# Designing a minibinder against a YciI family protein

A methionine on a strand near the target's N-terminus stands out at this site, ringed by binder side chains while its backbone pairs with a binder strand. The target is a YciI family protein from Streptomycetaceae, and the binder is a 94-residue miniprotein. Every structure and binding outcome here is computed, not measured.

Target sequence: MVPYMVLMYADPAATEAMTAEERAEVFRGNDRLHEDLAGTGEMLNGAGLPLPRDATAIRLRRDGTTTADGPLTGATEQLTASYLVDCATPERALEIAGRV

Starting binder: SKTIKVIEVTDDVEPVRLTEDSLELVFIKGNRSPAAVTITQIPNGDGYDYDIAIRLFNQMGSGEDFTEEERKEILKEVIKYVFDNFKELASLLN

Modelled complex:
Amino acid sequence: MVPYMVLMYADPAATEAMTAEERAEVFRGNDRLHEDLAGTGEMLNGAGLPLPRDATAIRLRRDGTTTADGPLTGATEQLTASYLVDCATPERALEIAGRV
Amino acid sequence: SKTIKVIEVTDDVEPVRLTEDSLELVFIKGNRSPAAVTITQIPNGDGYDYDIAIRLFNQMGSGEDFTEEERKEILKEVIKYVFDNFKELASLLN
Repeated sequence: MVPYMVLMYADPAATEAMTAEERAEVFRGNDRLHEDLAGTGEMLNGAGLPLPRDATAIRLRRDGTTTADGPLTGATEQLTASYLVDCATPERALEIAGRV
Repeated sequence: SKTIKVIEVTDDVEPVRLTEDSLELVFIKGNRSPAAVTITQIPNGDGYDYDIAIRLFNQMGSGEDFTEEERKEILKEVIKYVFDNFKELASLLN
């Protein structure tokens, strides 16, 4: 068995626009997946990321200045969650990824 | 709409996304994922500026979350890694 990461990317604007019912449905799906993988012993860890605006930012500039202030903007899909899973085969890891 | 990626874990730091102007890394420590880093290359004249975003994961499910002391140590280790390896990391973007 080898560990795999299953990485989830979503648009932060779309995530912030979700209704409470839509969020609840996502949580139920995640709970079912977590329970199933815990039952098979494949779940090692699940971890969630804060919104990109909550990141620690370091800005490196050509003039040699380095600053650590202000939010960094992301214009594309952002990593929102990671699962570490212990699977017998890469095919199983892909099956798990397809269930999200 | 979502995008899902699957990556085999081979090291403590995995490059998980490479775009035209950015590189994303996920850090692994034992069975946990402490942090993700995005390095963005920004054109400036005949060279580049860089933005580095560090996000610490909130652990869920099977284990305890990191303490504040652990979070400070993780941040220090991640920053050290990025600076120690910056030439190699930036070369992936050039």

Substitutions always refer to the binder. Each candidate is made from the best design so far, and its substitutions carry forward only if it is predicted to bind better.

## The binder's first strand

What does p.Lys5Ala/p.Glu8Asn/p.Ile52Leu do, given that these residues rest on target Tyr9, Val2/Tyr4 and Ile58/Leu60, respectively? It is predicted to be neutral. Side-chain contacts with target Tyr9, Val2 and Ile58 disappear, but binder positions 5 and 52 keep their backbone hydrogen bonds, which may matter more.

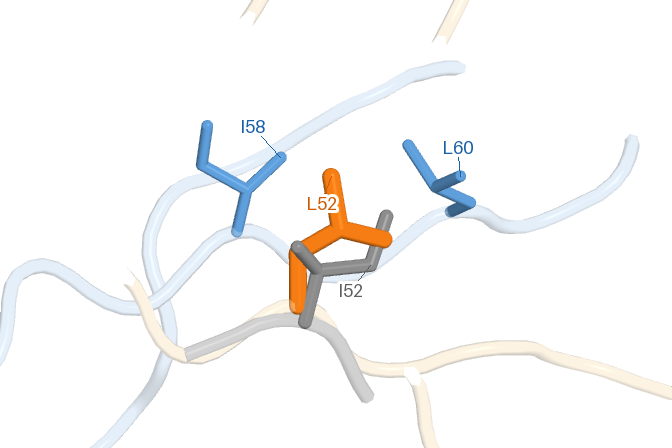
Binder p.Ile52Leu near target Ile58 and Leu60, with the old side chain gray, the new one orange and target residues blue. Each close-up shows one of several predicted models, with close polar atoms joined by dashes; a bond that most other predictions lack is treated as absent in the text.

Binder Val6 sits against target Tyr4, Ala93 and Leu94, Arg32 grazes Asn45, and Asn44 hydrogen-bonds to Arg62. How does p.Val6Ala/p.Arg32Gln/p.Asn44Phe fare? Computed binding holds steady. Alanine reaches only target Ala93 and phenylalanine merely leans on Arg62, though new hydrogen bonds to target Glu77 and Ser82 may compensate.

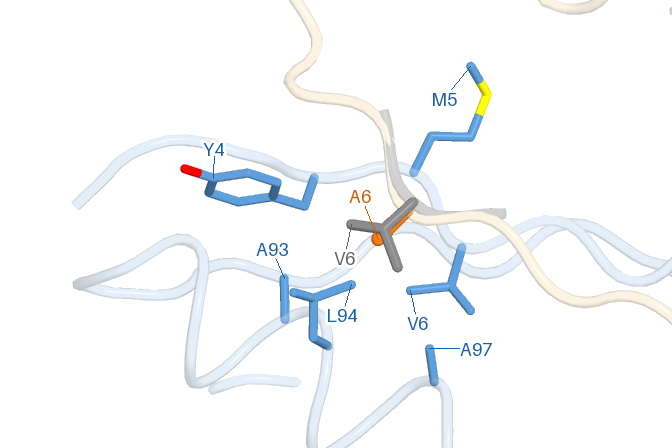
Binder p.Val6Ala near target Tyr4, Ala93 and Leu94.

What follows from p.Ile7Glu/p.Ile28Thr/p.Asp46Pro, where the isoleucines touch target Leu7 and Met5 and the aspartate forms a salt bridge with Arg62? Predicted binding is about the same. The bridge and most of that packing go, but binder Glu7 still pairs with the backbone of target Met5, suggesting a tolerant position.

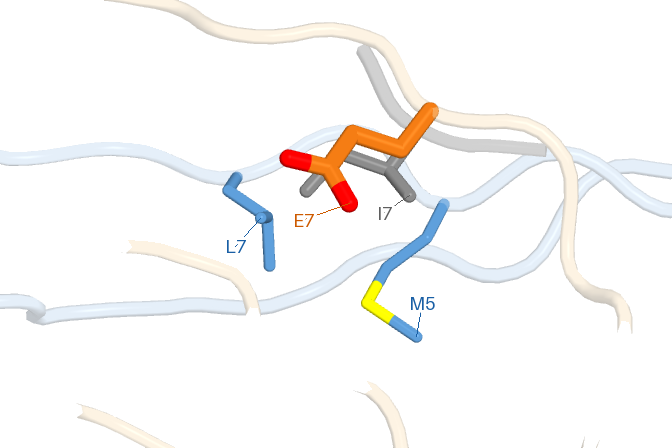
Binder p.Ile7Glu beside target Met5 and Leu7.

Binder Lys2 touches target Met8, Ile7 touches Leu7, and Asn58 pairs with the backbone of Gly48. Does p.Lys2Tyr/p.Ile7Lys/p.Asn58Arg matter? It is predicted to be neutral. Tyrosine adds target Ala10, lysine leans toward Met5, and arginine keeps the backbone bond. Lost packing at binder Ile4 may offset the additions.

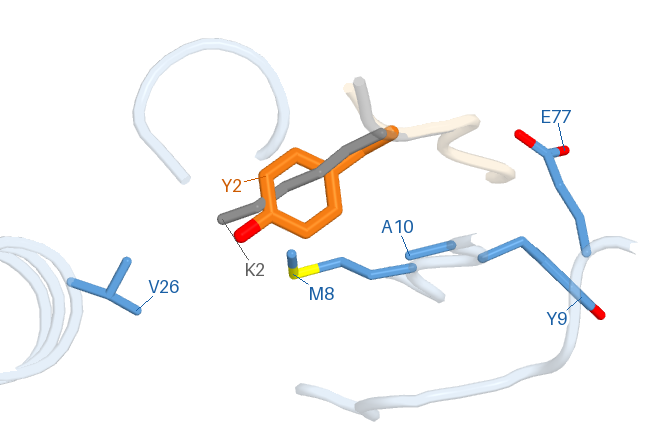
Binder p.Lys2Tyr near target Met8, Tyr9 and Ala10.

## The binder's fifth strand and nearby loops

Binder Tyr48 skims target Arg62, Ile52 lies on Ile58 and Leu60, and helix residue Leu75 meets Thr56. What about p.Tyr48Phe/p.Ile52Phe/p.Leu75Arg? Computed binding hardly moves. Both phenylalanines keep the old partners, while arginine hydrogen-bonds to target Thr56, plausibly an even trade for packing.

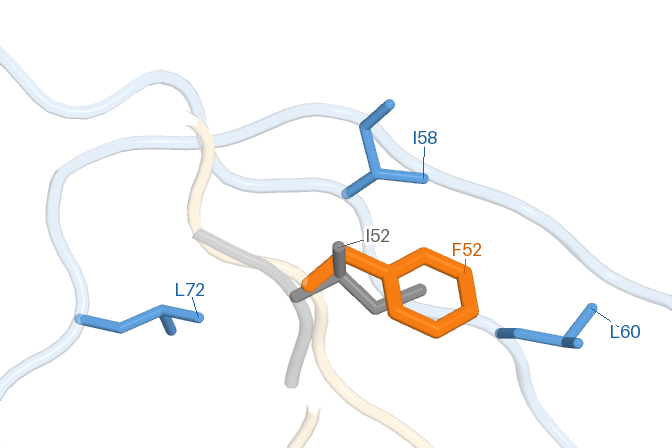
Binder p.Ile52Phe with target Ile58, Leu60 and Leu72.

How does p.Asn44Asp/p.Asn58Tyr affect two residues whose backbones bond to target Arg62 and Gly48? The predicted effect is neutral. Both bonds survive, and the tyrosine ring spreads over target Gly48, Leu49 and Pro50, apparently without adding much.

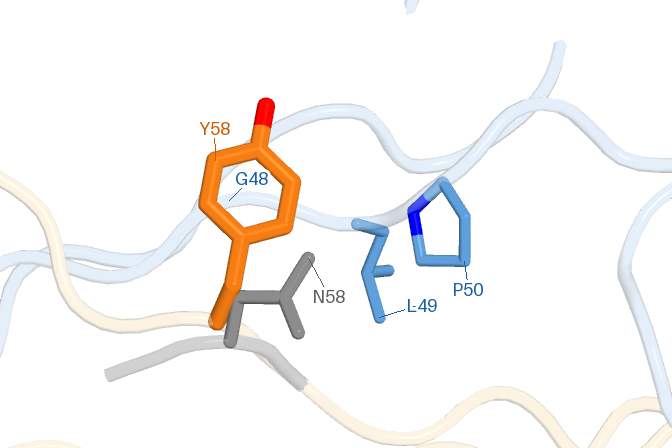
Binder p.Asn58Tyr beside target Gly48, Leu49 and Pro50.

Binder Ile7 contacts target Leu7, Asn31 contacts Leu44, and Gly45 brushes Arg62. Where does p.Ile7Phe/p.Asn31Glu/p.Gly45Ala lead? Predicted binding stays level. Phenylalanine covers target Met5 and Leu7, and glutamate keeps Leu44. Binder Ala45 and Asn44 let go of target Arg62, perhaps cancelling any gain.

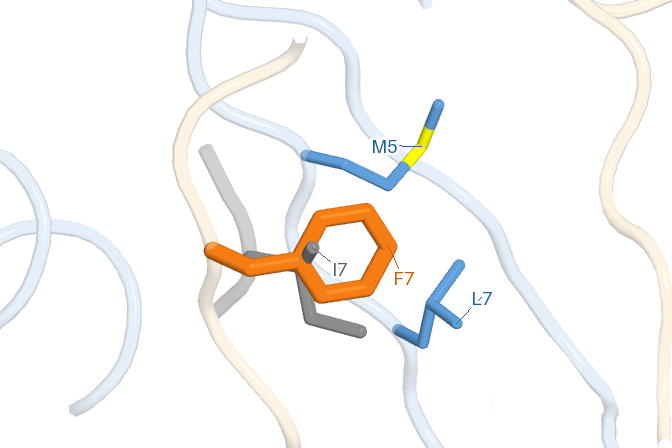
Binder p.Ile7Phe beside target Met5 and Leu7.

What comes of p.Glu14Val/p.Asn44Asp/p.Ala53Leu, at residues that touch target Met5, bond to Arg62 and graze Leu72, respectively? This candidate is predicted to be neutral, so the starting binder remains the best design so far. Valine and aspartate keep their partners, and leucine's added packing on target Ala55 and Leu72 brings no evident benefit.

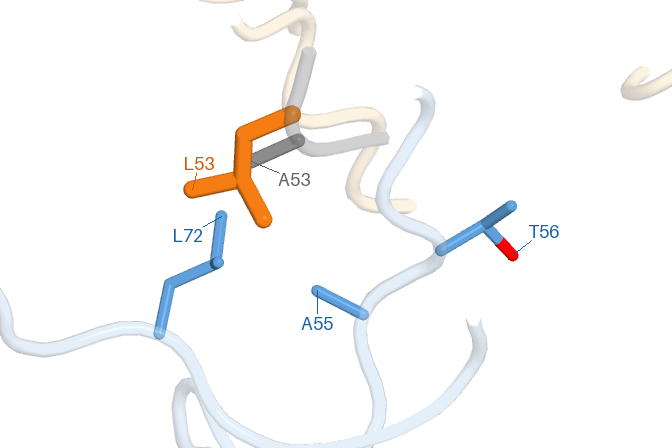
Binder p.Ala53Leu near target Ala55, Thr56 and Leu72.

## Around the target's middle strands and loops

Binder Ile7 lies against target Leu7, Ser33 hovers near Ser82, and Met60 pairs with Gly46 while touching Ala47. What does p.Ile7Val/p.Ser33Asn/p.Met60Arg bring? It is predicted to bind better, and all three substitutions carry forward. Valine packs on target Met5, arginine preserves methionine's contacts, and the longer asparagine hydrogen-bonds to Ser82. That bond could contribute, although Ser33 also made it in neutral candidates, so the cause is uncertain.

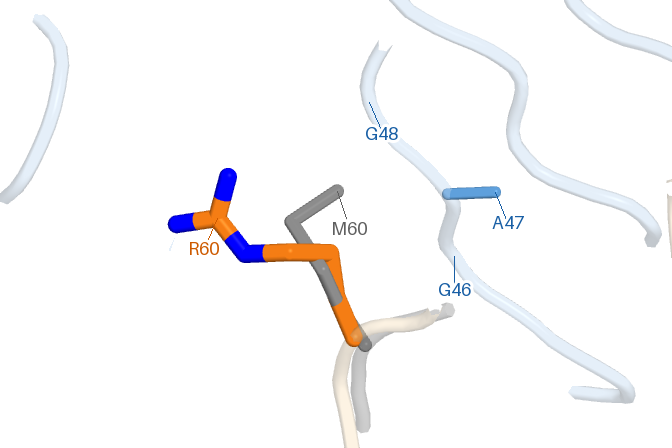
Binder p.Met60Arg beside target Gly46, Ala47 and Gly48.

Binder Thr38 has no lasting contact, whereas Asp51 forms a salt bridge with target Arg61 and touches Leu72. How does p.Thr38Ile/p.Asp51Gly compare? Computed binding goes up, making this the best design so far. Isoleucine packs on target Thr73, and glycine gives up the bridge. Binder Thr40 now bonds to the backbone of target Leu72, while Ile42 and Asp49 reach target Arg59. Removing a side chain may let these surfaces settle together, but neither substitution is tested alone.

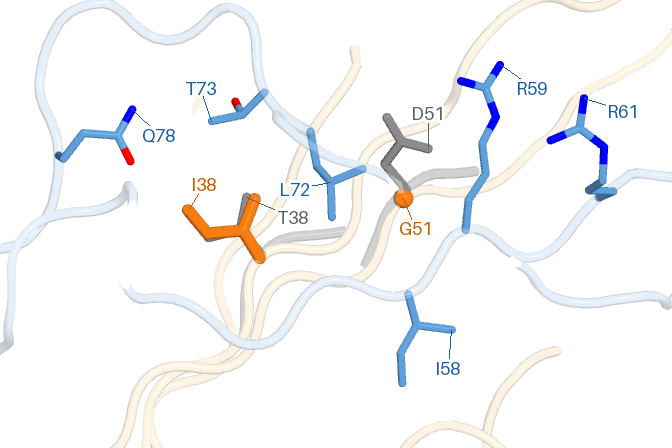
Binder p.Thr38Ile/p.Asp51Gly near target Arg59, Arg61, Leu72 and Thr73.

Binder Asp46 bridges to target Arg62, Ala53 touches Leu72, and Phe57 covers Ala47, Gly48, Leu49 and Ser82. What happens with p.Asp46Ser/p.Ala53Glu/p.Phe57Leu? It is predicted to be strongly deleterious. Serine makes only a hydrogen bond, and leucine loses target Gly48 and Ser82. Glutamate bonds to the backbone of target Leu72 and Thr73 as binder Thr40 loses its own bond there. The missing ring and a crowded loop are plausible causes, since an earlier candidate tolerated losing the bridge.

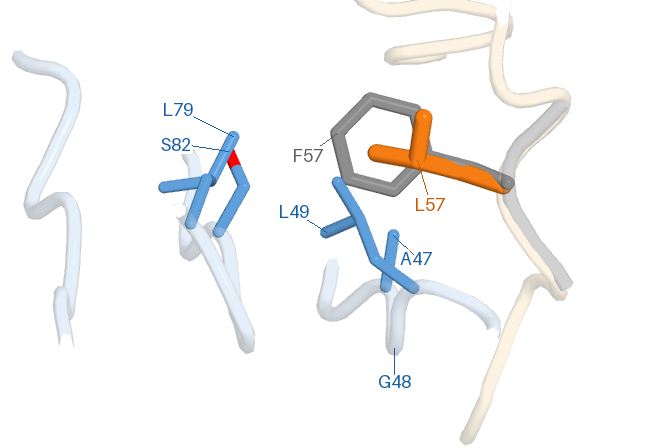
Binder p.Phe57Leu near target Ala47, Gly48, Leu49 and Ser82.

What does p.Val26Met/p.Arg60Asp do, when the valine rests on target Met5 and the arginine pairs with Gly46? It is predicted to weaken binding. Methionine extends to target Leu7 and Leu79, but aspartate loses the Gly46 backbone bond and Ala47 packing. Both methionine and arginine at position 60 held these, so a long side chain may help seat this loop.

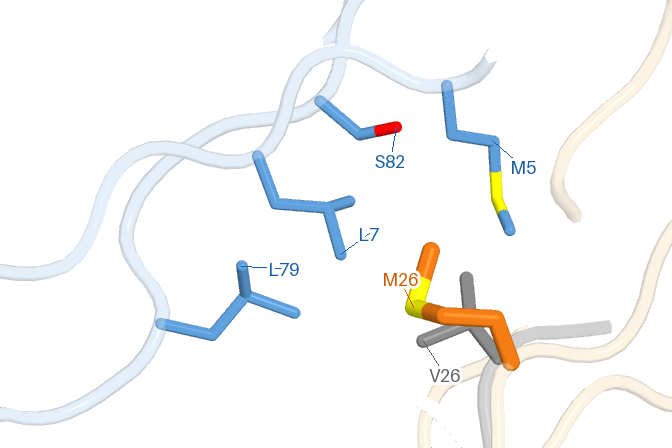
Binder p.Val26Met among target Met5, Leu7, Leu79 and Ser82.

Binder Lys5 touches target Tyr9, Thr40 bonds to Leu72, and Arg55 packs on Leu49, Pro50 and Ala55 while bonding to the backbones of Pro50 and Leu79. How does p.Lys5Met/p.Thr40Gln/p.Arg55Val fare? Computed binding goes down sharply. Methionine keeps its contacts, glutamine loses the bond, and valine retains only target Leu49. Valine has neither arginine's reach nor its side-chain hydrogen-bond donors, which likely explains part of the drop.

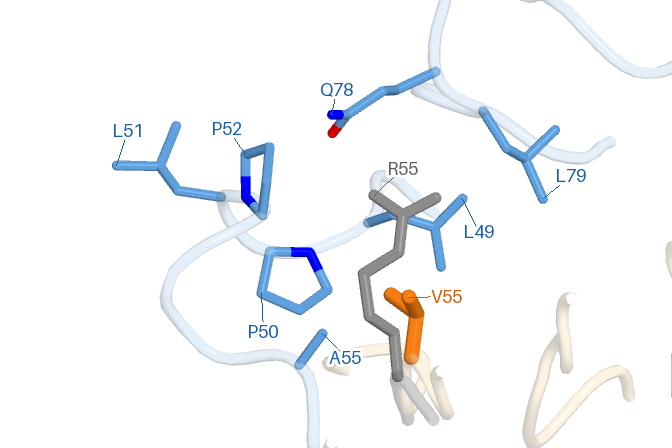
Binder p.Arg55Val near target Leu49, Pro50, Ala55 and Leu79.

Binder Asn33 bonds to target Ser82 and touches Leu84, while Gly51 skims Ile58 and Leu72. What is the effect of p.Asn33Glu/p.Gly51Asp? It is predicted to bind worse. Glutamate bonds to target Asn45 and Ser82 but leaves Leu84. Aspartate regains its bridge to target Arg61, while binder Ile42 and Asp49 lose Arg59. This reverses the earlier shift and suggests that the Arg59 arrangement is preferable.

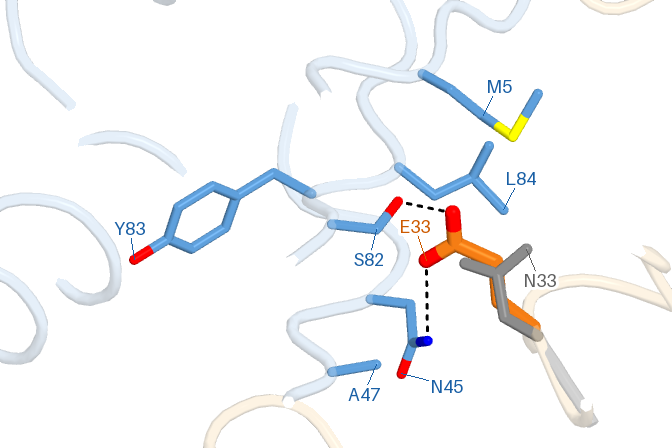
Binder p.Asn33Glu near target Asn45, Ser82 and Leu84.

## The sheet around target Leu7 and Tyr9

Binder Val16 packs on target Leu7, Tyr48 brushes Arg62, and Ile54 pairs with Thr56. What results from p.Val16Asn/p.Tyr48Arg/p.Ile54Val? Predicted binding falls steeply. Positions 48 and 54 keep their contacts, but asparagine leaves target Leu7. A polar group probably suits this hydrophobic patch poorly, and the new arginine may also repel target Arg62.

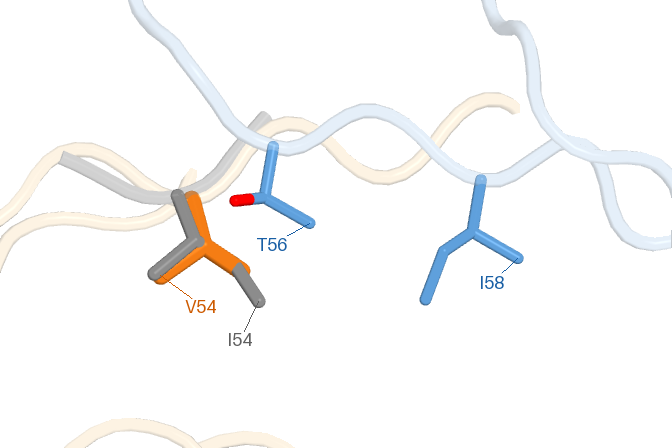
Binder p.Ile54Val beside target Thr56 and Ile58.

What about p.Lys5Glu/p.Glu8Lys/p.Ala53Leu, at residues touching target Tyr9, Val2/Tyr4 and Leu72? It is predicted to be deleterious. The swapped charges keep their partners. Leucine moves onto target Ala55 and Ala57, and binder Thr40 and Arg55 lose their bonds to target Leu72 and Pro50. Leucine appeared in a neutral candidate earlier, so any crowding would depend on the altered surroundings.

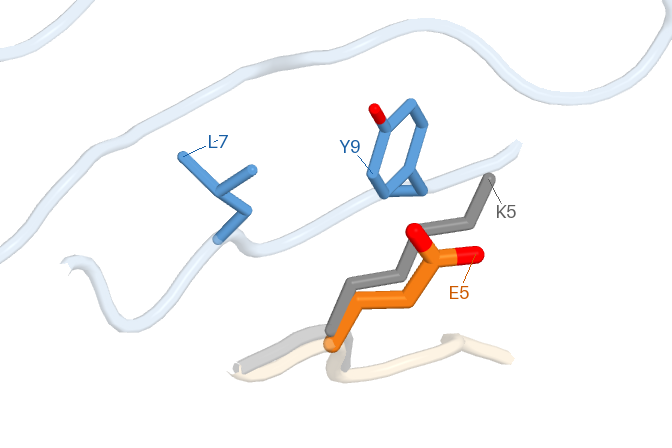
Binder p.Lys5Glu beside target Leu7 and Tyr9.

Binder Lys5 rests on target Tyr9, Asn31 rests on Leu44, and Gly61 grazes His34. How does p.Lys5Arg/p.Asn31Glu/p.Gly61Gln compare? It is predicted to bind far worse. Arginine keeps lysine's contacts, glutamate detaches, and glutamine engages target Leu44 and Asn45. Binder Gln59 and Arg60 lose their bonds to target Asn45 and Gly46, suggesting that replacing the flexible glycine distorts this loop.

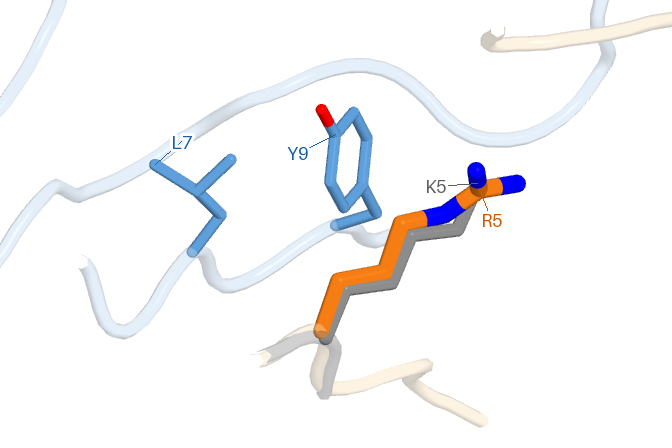
Binder p.Lys5Arg beside target Leu7 and Tyr9.

## What this target wants from a binder

The best design overall carries p.Ile7Val/p.Ser33Asn/p.Thr38Ile/p.Asp51Gly/p.Met60Arg. It is predicted to bind far better than the start, with a confidently modelled interface.

Final binder: SKTIKVVEVTDDVEPVRLTEDSLELVFIKGNRNPAAVIITQIPNGDGYDYGIAIRLFNQRGSGEDFTEEERKEILKEVIKYVFDNFKELASLLN

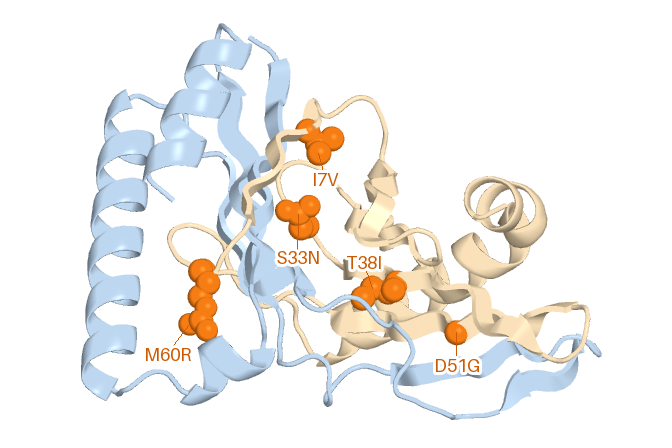
The final complex, with the target pale blue, the binder pale orange and side chains that differ from the start as orange spheres.

The predictions favor backbone pairing along target Pro3 to Tyr9, Thr56 to Leu60, and Gly46 to Gly48. Binder positions 7, 52 and 58 maintain that pairing with varied side chains.

Elsewhere the preferences look narrower, though they are inferred from grouped substitutions. The predictions favor hydrophobic Val16 on target Leu7, aromatic Phe57 over target Ala47 to Leu49, and Arg55 reaching the backbones of target Pro50 and Leu79. They also favor Asn33 at target Ser82, Ile38 and Thr40 against target Thr73 and Leu72, glycine at binder positions 51 and 61, and a long side chain at 60.

They argue against shortening Arg55 or Phe57, placing a polar group at position 16 or aspartate at 60, and adding contacts that displace existing hydrogen bonds to the target's backbone.